# Shaping a minibinder against a DUF1858 protein

The target is a DUF1858 domain-containing protein from Bacillota. Its binding site is a methionine-rich helical surface bordered by loops.

Target sequence: MNLKNGQITVGEVLSNPNARALLQREYPALLNHPMLGMARGMTLNQVLGMARGKVSQQQVNRLFEQLSRI

Starting minibinder, 90 residues: SSRFSEEVKRRFREVVSLVKAGRPAAFARRGVEFYENLAREVTSPEGRREALEMLRELRRAAREGFPDEPAFNKLAVKMAFKAETIFEND

Predicted complex (target, then binder):
């Protein structure tokens, strides 16, 4: 899917069934996070920037590659 | 980890519930109280710096309110992520 250089919103990502399946398989804690609803309007760049203490740059790069292939 | 008091953990849950209820002013006020308690218990210099930075932002929001819903949502997500990082790393 087109991530718009990380400017795609979390809500747009979650509207894609293949992206949800990827997240459920690889990152289920993200799908179950209590703040997911608050984050839907935020861009992927914004959320991942805030999550730096929780995820590595390598995990972020892998997620972008995986999502881009959808 | 589990080193943080039950009081700090309880306050965190309260602040999260206010966010979910869509209550920006209460979120900011109780968020300030939560981060004041968190900052007293955190031991690492990095965690303390993060807690104090977040505390400044929440105090500003308590004084000034939020310009719109996206600003409220953004600070709420940041508040929760920073607290979780401090819990996990201290």
């Amino acid at each position: 899917m087109n991530l718009k250089n990380g400017q795609i919103t979390v809500g747009e990502v979650l509207s894609n069934p293949n992206a949800r399946a990827l997240l459920q398989r690889e990152y289920p804690a993200l799908l179950n996070h209590p703040m997911l609803g608050m984050a839907r309007g935020m861009t992927l760049n914004q959320v991942l920037g805030m999550a730096r203490g929780k995820v590595s740059q390598q995990q972020v790069n892998r997620l972008f590659e995986q999502l881009s292939r959808i | 980890s589990s080193r943080f008091s039950e009081e700090v953990k309880r306050r965190f849950r309260e602040v999260v519930s206010l966010v979910k209820a869509g209550r920006p002013a209460a979120f900011a006020r109780r968020g300030v109280e939560f981060y004041e308690n968190l900052a007293r218990e955190v031991t690492s210099p990095e965690g303390r710096r993060e807690a104090l930075e977040m505390l400044r932002e929440l105090r500003r929001a308590a004084r000034e309110g939020f310009p719109d819903e996206p600003a409220f949502n953004k600070l709420a997500v940041k508040m929760a992520f920073k607290a979780e990082t401090i819990f996990e790393n201290d």

On the target, Met35, Met38, Met42 and Met50 supply flexible, oily side chains. His33 and Pro34 lie in one bordering loop, and Gly53 and Lys54 in another. The binder meets this surface with its helices 1 and 4.

Each round makes one or more substitutions in the parent sequence, meaning the best binder so far, and is compared with it. All structures and outcomes here come from computation, and none has been checked by experiment.

## Helices 1 and 4 against the methionine patch

What happens on changing valine 19 to glutamate and lysine 20 to tyrosine in helix 1, along with phenylalanine 81 to tryptophan in helix 4? Predicted binding is far weaker. In the parent, Val19 rests against the target's Met35 and Met38, Lys20 meets its Pro34, and Phe81 spans its His33, Val47, Met50, Ala51 and Lys54. The variant cannot be placed reliably. A charge among methionines or an oversized ring could be responsible, but their effects are not separated.

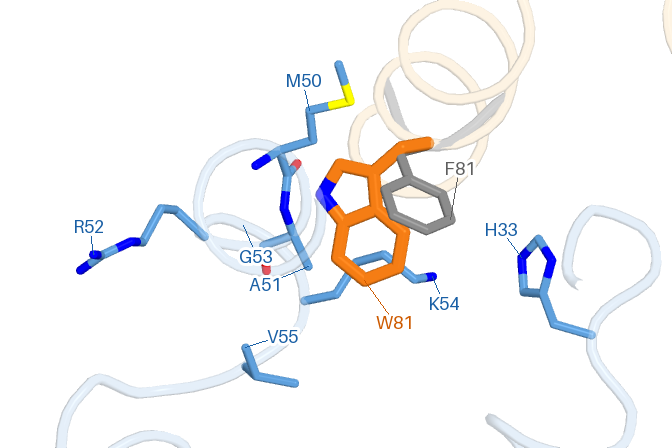
Phenylalanine 81 to tryptophan is overlaid on the parent's pose near target His33, Met50 and Lys54, with the old side chain gray, the new one orange and target residues blue. In every panel, a dashed line is a polar contact in that particular model; the text counts only contacts that most of the models share.

How does the binder fare with lysine 20 to glutamine and alanine 21 to serine in helix 1, plus alanine 76 to glycine in helix 4? It comes out ahead in the prediction and becomes the parent sequence. Where Lys20 simply leaned on target Pro34, Gln20 hydrogen-bonds to that residue's backbone and touches target Met38. Position 21 has no lasting target contact in either form, and position 76 only grazes target Met35 before and after. The new hydrogen bond is a plausible cause, though any of the three substitutions may contribute.

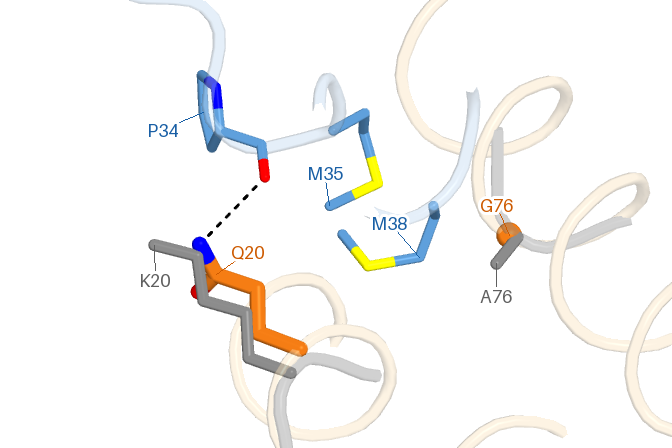
Lysine 20 to glutamine and alanine 76 to glycine appear with target Pro34, Met35 and Met38.

What about alanine 80 to leucine with glutamate 88 to glutamine, both in helix 4? Predicted affinity decreases sharply, and no dependable complex emerges. The parent's small Ala80 sits against target Met35, while its Glu88 forms a salt bridge with target Lys54. Leucine may crowd the methionine, and neutral glutamine cannot supply the charge pairing, so either could be at fault.

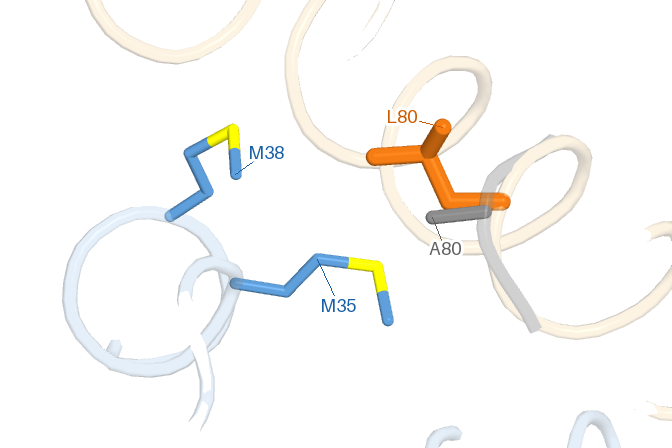
Alanine 80 to leucine is shown beside target Met35 and Met38.

Back on helix 1, what does valine 19 to tryptophan do alone? The modelled interaction gets much weaker. Valine fits against the target's Met35 and Met38, whereas the tryptophan variant finds no settled position. Both residues are hydrophobic, which points to size as the likely problem.

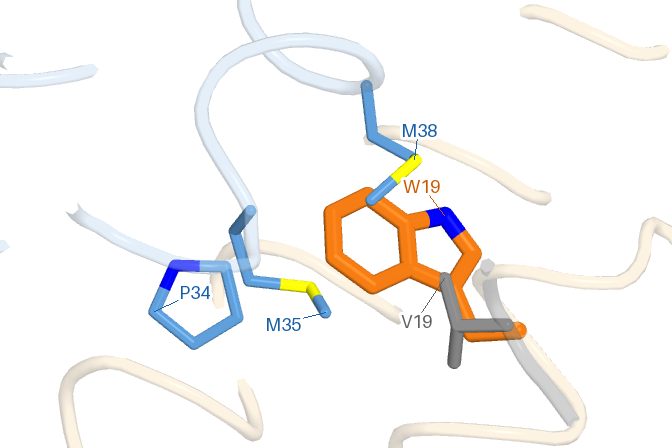
Valine 19 to tryptophan is laid onto the parent's pose by target Pro34, Met35 and Met38.

## Along helix 4

Where do asparagine 73 to methionine and glutamate 84 to tyrosine leave the design? It comes out far behind in the prediction, with its placement uncertain. In the parent, Asn73 touches target Met38, and Glu84 both hydrogen-bonds to target His33 and forms a salt bridge with target Lys54. Tyrosine lacks the charge for that double role, a reasonable explanation, although the new methionine may also interfere.

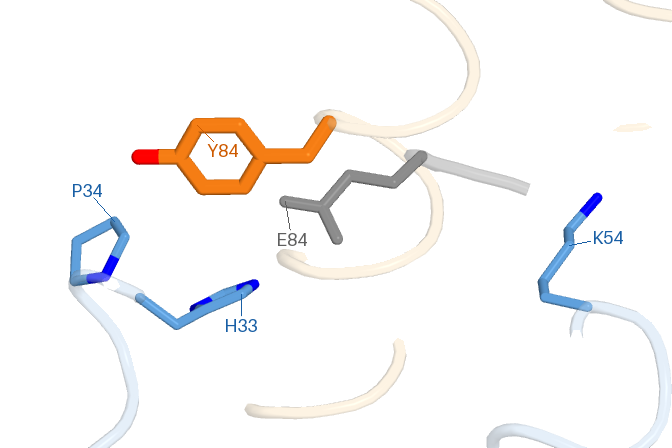
Glutamate 84 to tyrosine is drawn with target His33, Pro34 and Lys54.

What follows from the single substitution of glycine 76 to tyrosine? Predicted binding is much weaker. Gly76 makes only glancing contact with target Met35, and with tyrosine the two proteins have no convincing arrangement. A sparse contact need not mean spare room: the helix probably lies too close to its neighbours here to admit a ring.

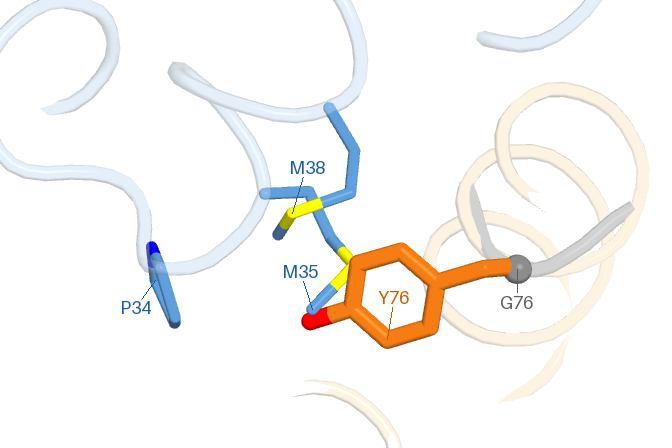
Glycine 76 to tyrosine is superimposed on the parent's pose near target Pro34, Met35 and Met38.

## Around the target's Pro34 and Met50

How do glutamine 20 to methionine in helix 1, glutamate 50 to valine in helix 3 and threonine 85 to aspartate in helix 4 act together? Predicted affinity decreases greatly. Binder Met20 lies against target Pro34 and Met35 but cannot make glutamine's hydrogen bond. Asp85 keeps threonine's contact with target Gly53, and the binder's position 50 has no regular partner on the target either way. Binder Val77 also loses touch with target Met50. The missing hydrogen bond is one suspect among several.

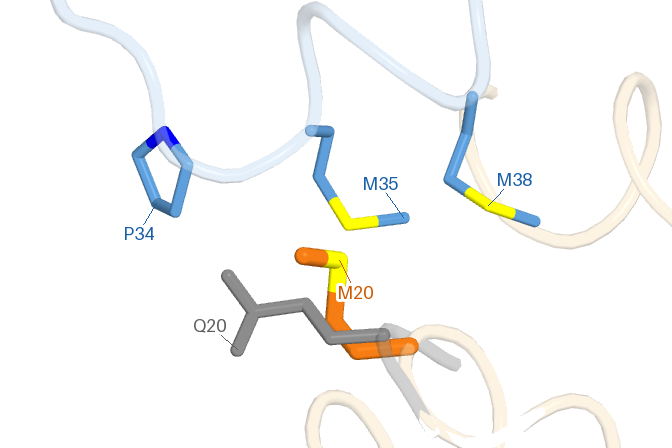
Glutamine 20 to methionine appears beside target Pro34, Met35 and Met38.

What is the effect of lysine 78 to isoleucine in helix 4? The variant falls well behind its parent in the prediction. Both side chains touch target Met50, but elsewhere binder Phe81 loses target His33 and Val47, and binder Thr85 loses target Gly53. Isoleucine branches close to the backbone and may shift how the helix sits, whereas lysine offers a flexible hydrocarbon stem.

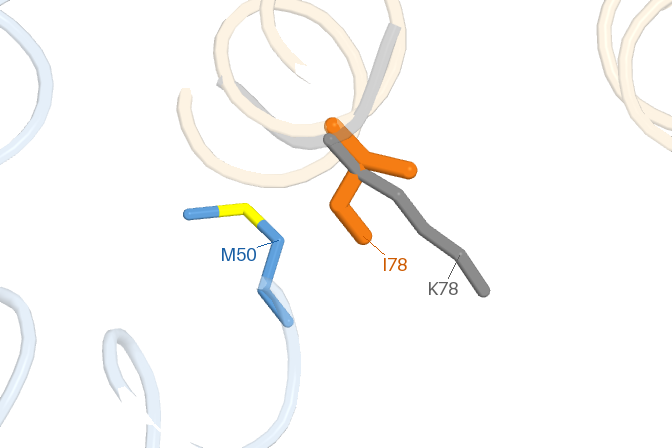
Lysine 78 to isoleucine is shown with target Met50.

And lysine 74 to isoleucine with glutamate 84 to threonine, on the same helix? The modelled interaction gets far weaker, leaving no trustworthy pose. Binder Lys74 touches target Met50 in the starting design, and Glu84 links the target's His33 and Lys54. Threonine is uncharged and probably too short to do the same. Both rounds replacing Glu84 fare badly, though each includes a second substitution.

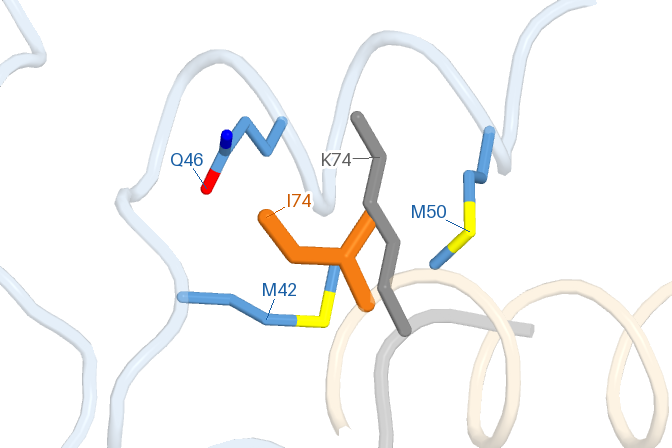
Lysine 74 to isoleucine is drawn near target Met42, Gln46 and Met50.

What does glutamine 20 to methionine do by itself? Predicted binding is far weaker. The parent's Gln20 bonds to the backbone of target Pro34 and touches target Met38, while this variant has no well-defined position. Methionine is similar in length but cannot donate a side-chain hydrogen bond, suggesting that glutamine's amide is what matters.

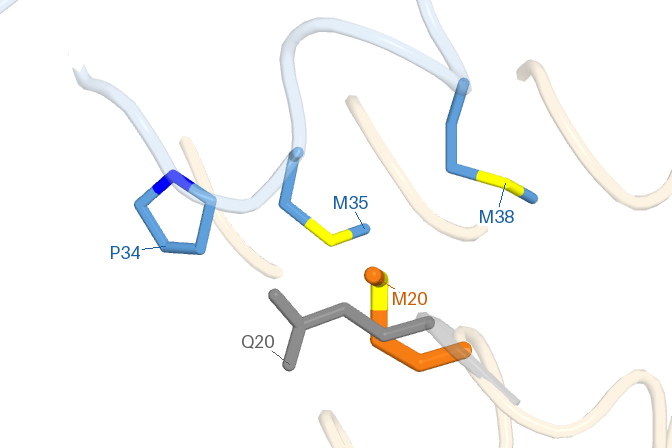
The lone substitution of glutamine 20 to methionine appears with target Pro34, Met35 and Met38.

## The hydrophobic contacts at binder positions 19 and 81

How does the interface respond to phenylalanine 81 to glutamate? Predicted affinity decreases steeply. The parent's ring occupies a largely nonpolar patch that includes target Val47, Met50 and Ala51, and the glutamate variant cannot be docked with any certainty. Burying a carboxylate there probably costs more than nearby target Lys54 can repay.

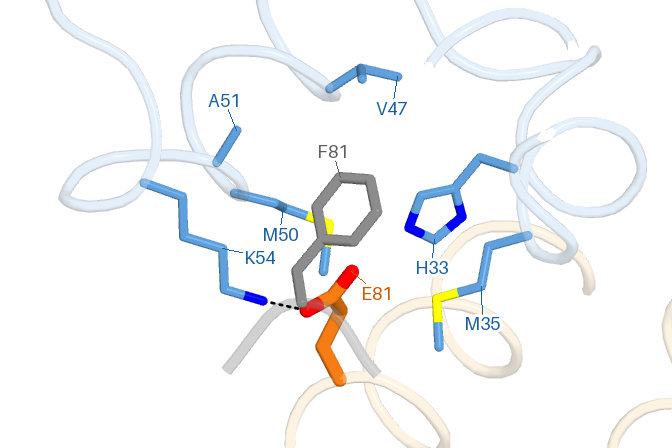
Phenylalanine 81 to glutamate is shown among target His33, Val47, Met50, Ala51 and Lys54.

What comes of changing valine 19 to alanine in helix 1? The modelled interaction gets stronger, and this variant is the new parent sequence. Ala19 keeps valine's contact with target Met38 and gives up target Met35. Meanwhile, binder Val16 and Gln20 gain packing against target Pro34, and binder Phe72 against target Met38. A smaller side chain seems to let its neighbours settle closer, which fits the poor result with tryptophan.

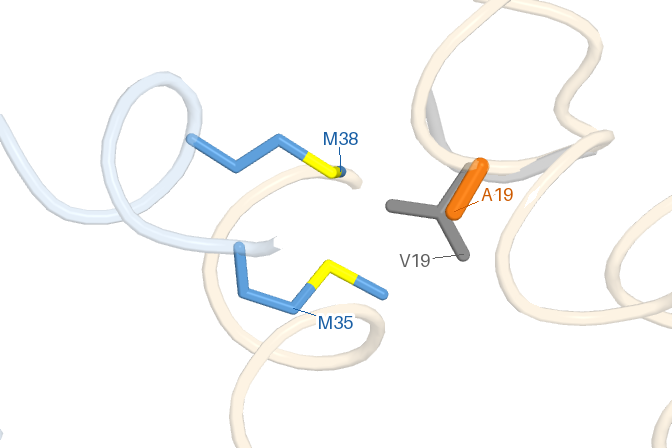
Valine 19 to alanine is drawn beside target Met35 and Met38.

What if valine 15 to alanine in helix 1 accompanies phenylalanine 81 to leucine and threonine 85 to isoleucine in helix 4? This combination comes out far behind in the prediction, without a reliable bound structure. In the parent, Val15 has no consistent target contact, Phe81 covers the patch around target Met50, and Thr85 meets target Gly53. Alanine might loosen the binder's own fold, leucine covers less surface, and isoleucine might crowd the loop. This round cannot distinguish among them.

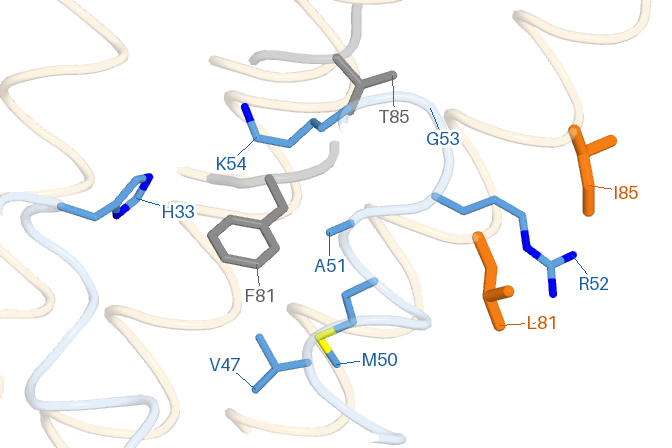
Phenylalanine 81 to leucine and threonine 85 to isoleucine are overlaid on the parent's pose near target Met50, Gly53 and Lys54.

How does phenylalanine 81 to leucine fare when paired with valine 32 to alanine in helix 2? Predicted affinity increases, and both substitutions pass into the parent sequence. Leu81 keeps only target Met50 and Lys54 from the ring's partners, and binder position 32 has no stable target contact before or after. Binder Glu84 gains packing against target Lys54, while Val77 loses target Met50. These contacts do not readily explain the gain, and neither substitution is tested alone. Leucine is evidently acceptable here, so its companions in the previous round look more suspect.

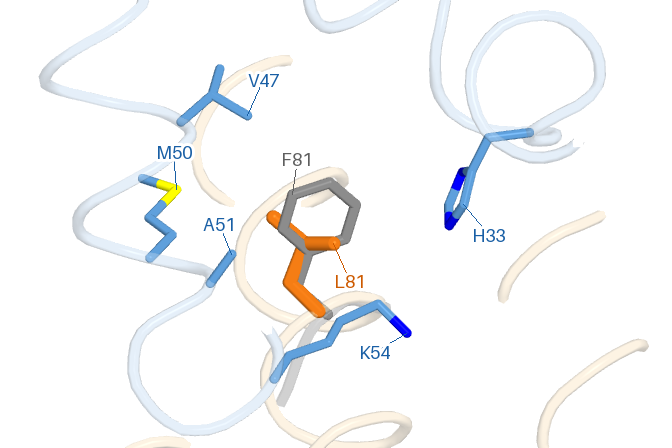
Phenylalanine 81 to leucine appears with target His33, Val47, Met50, Ala51 and Lys54.

## Beside the target's Met35 and Met38

In this updated parent, what does glycine 76 to tyrosine do? Predicted binding is again much weaker. Gly76 now brushes both Met35 and Met38 of the target, and tyrosine once more leaves the complex unresolved. Shrinking binder position 19 has apparently not made room for a ring here.

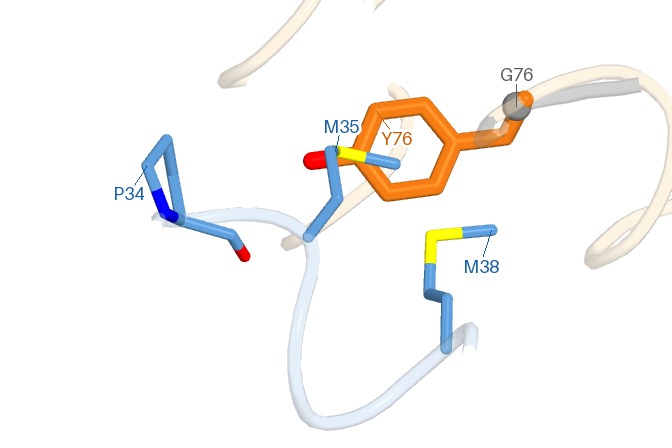
Glycine 76 to tyrosine is laid onto the updated parent's pose by target Pro34, Met35 and Met38.

What results from glutamine 20 to methionine in helix 1 with phenylalanine 72 to asparagine in helix 4? The modelled interaction gets far weaker. Met20 touches the target's Pro34, Met35 and Met38 but forfeits the backbone hydrogen bond, and Asn72 hardly reaches target Met38, on which the ring rested. Binder Val16 trades target Pro34 for Met35, and binder Lys74 loses target Met42. Both substitutions may hurt, and the result agrees with the other rounds that put methionine at position 20.

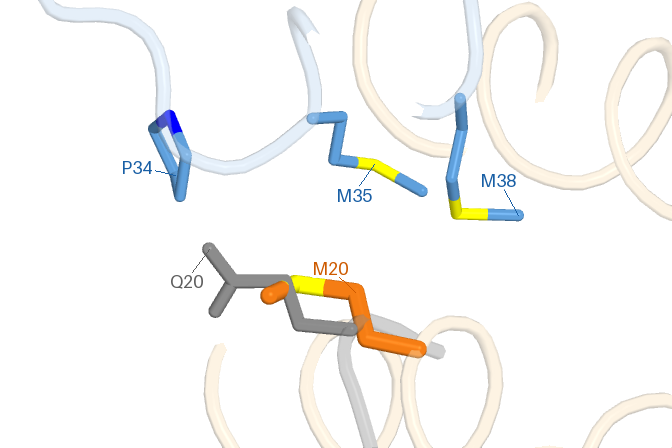
Glutamine 20 to methionine is shown against target Pro34, Met35 and Met38.

## The whole interface

The best design is the parent sequence from round 14, which comes out far ahead of the start in the prediction and has a confidently modelled interface. It carries valine 19 to alanine, lysine 20 to glutamine, alanine 21 to serine, valine 32 to alanine, alanine 76 to glycine and phenylalanine 81 to leucine.

Its sequence: SSRFSEEVKRRFREVVSLAQSGRPAAFARRGAEFYENLAREVTSPEGRREALEMLRELRRAAREGFPDEPAFNKLGVKMALKAETIFEND

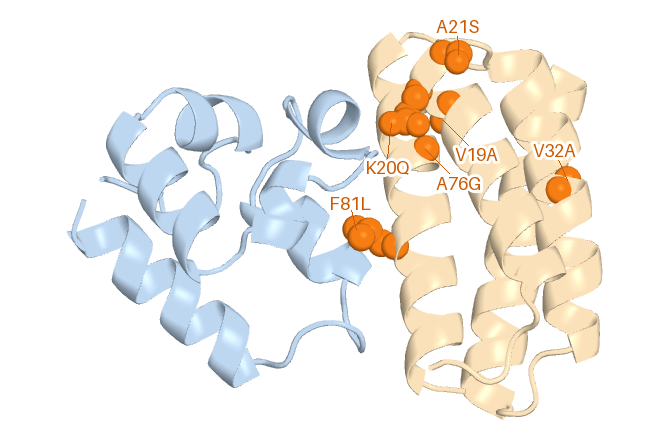
The final complex has the target in pale blue and the binder in pale orange, with side chains that differ from the start as orange spheres.

Against this target, the predictions favor a close, mostly nonpolar fit over the methionines. Binder Val16 meets target Pro34, Phe72 and Asn73 meet target Met38, and Val77 covers target Met38, Ala39 and Met42. Binder Lys74 and Lys78 lie against target Met42 and Met50 respectively. Binder position 81 suits a hydrophobic residue such as leucine or phenylalanine, while positions 19, 76 and probably 80 do best when small.

Around that centre, the predictions favor specific polar partners. Binder Gln20 hydrogen-bonds to the backbone of target Pro34, Glu84 engages target His33, and both Glu84 and Glu88 pair with target Lys54, although neither glutamate is tested alone. Binder Thr85 touches target Gly53, and Asn89 hydrogen-bonds to that glycine's backbone.

The clearest choices to avoid, each predicted to weaken binding greatly on its own, are a large ring at binder position 19 or 76, methionine at 20, isoleucine at 78 and a negative charge at 81.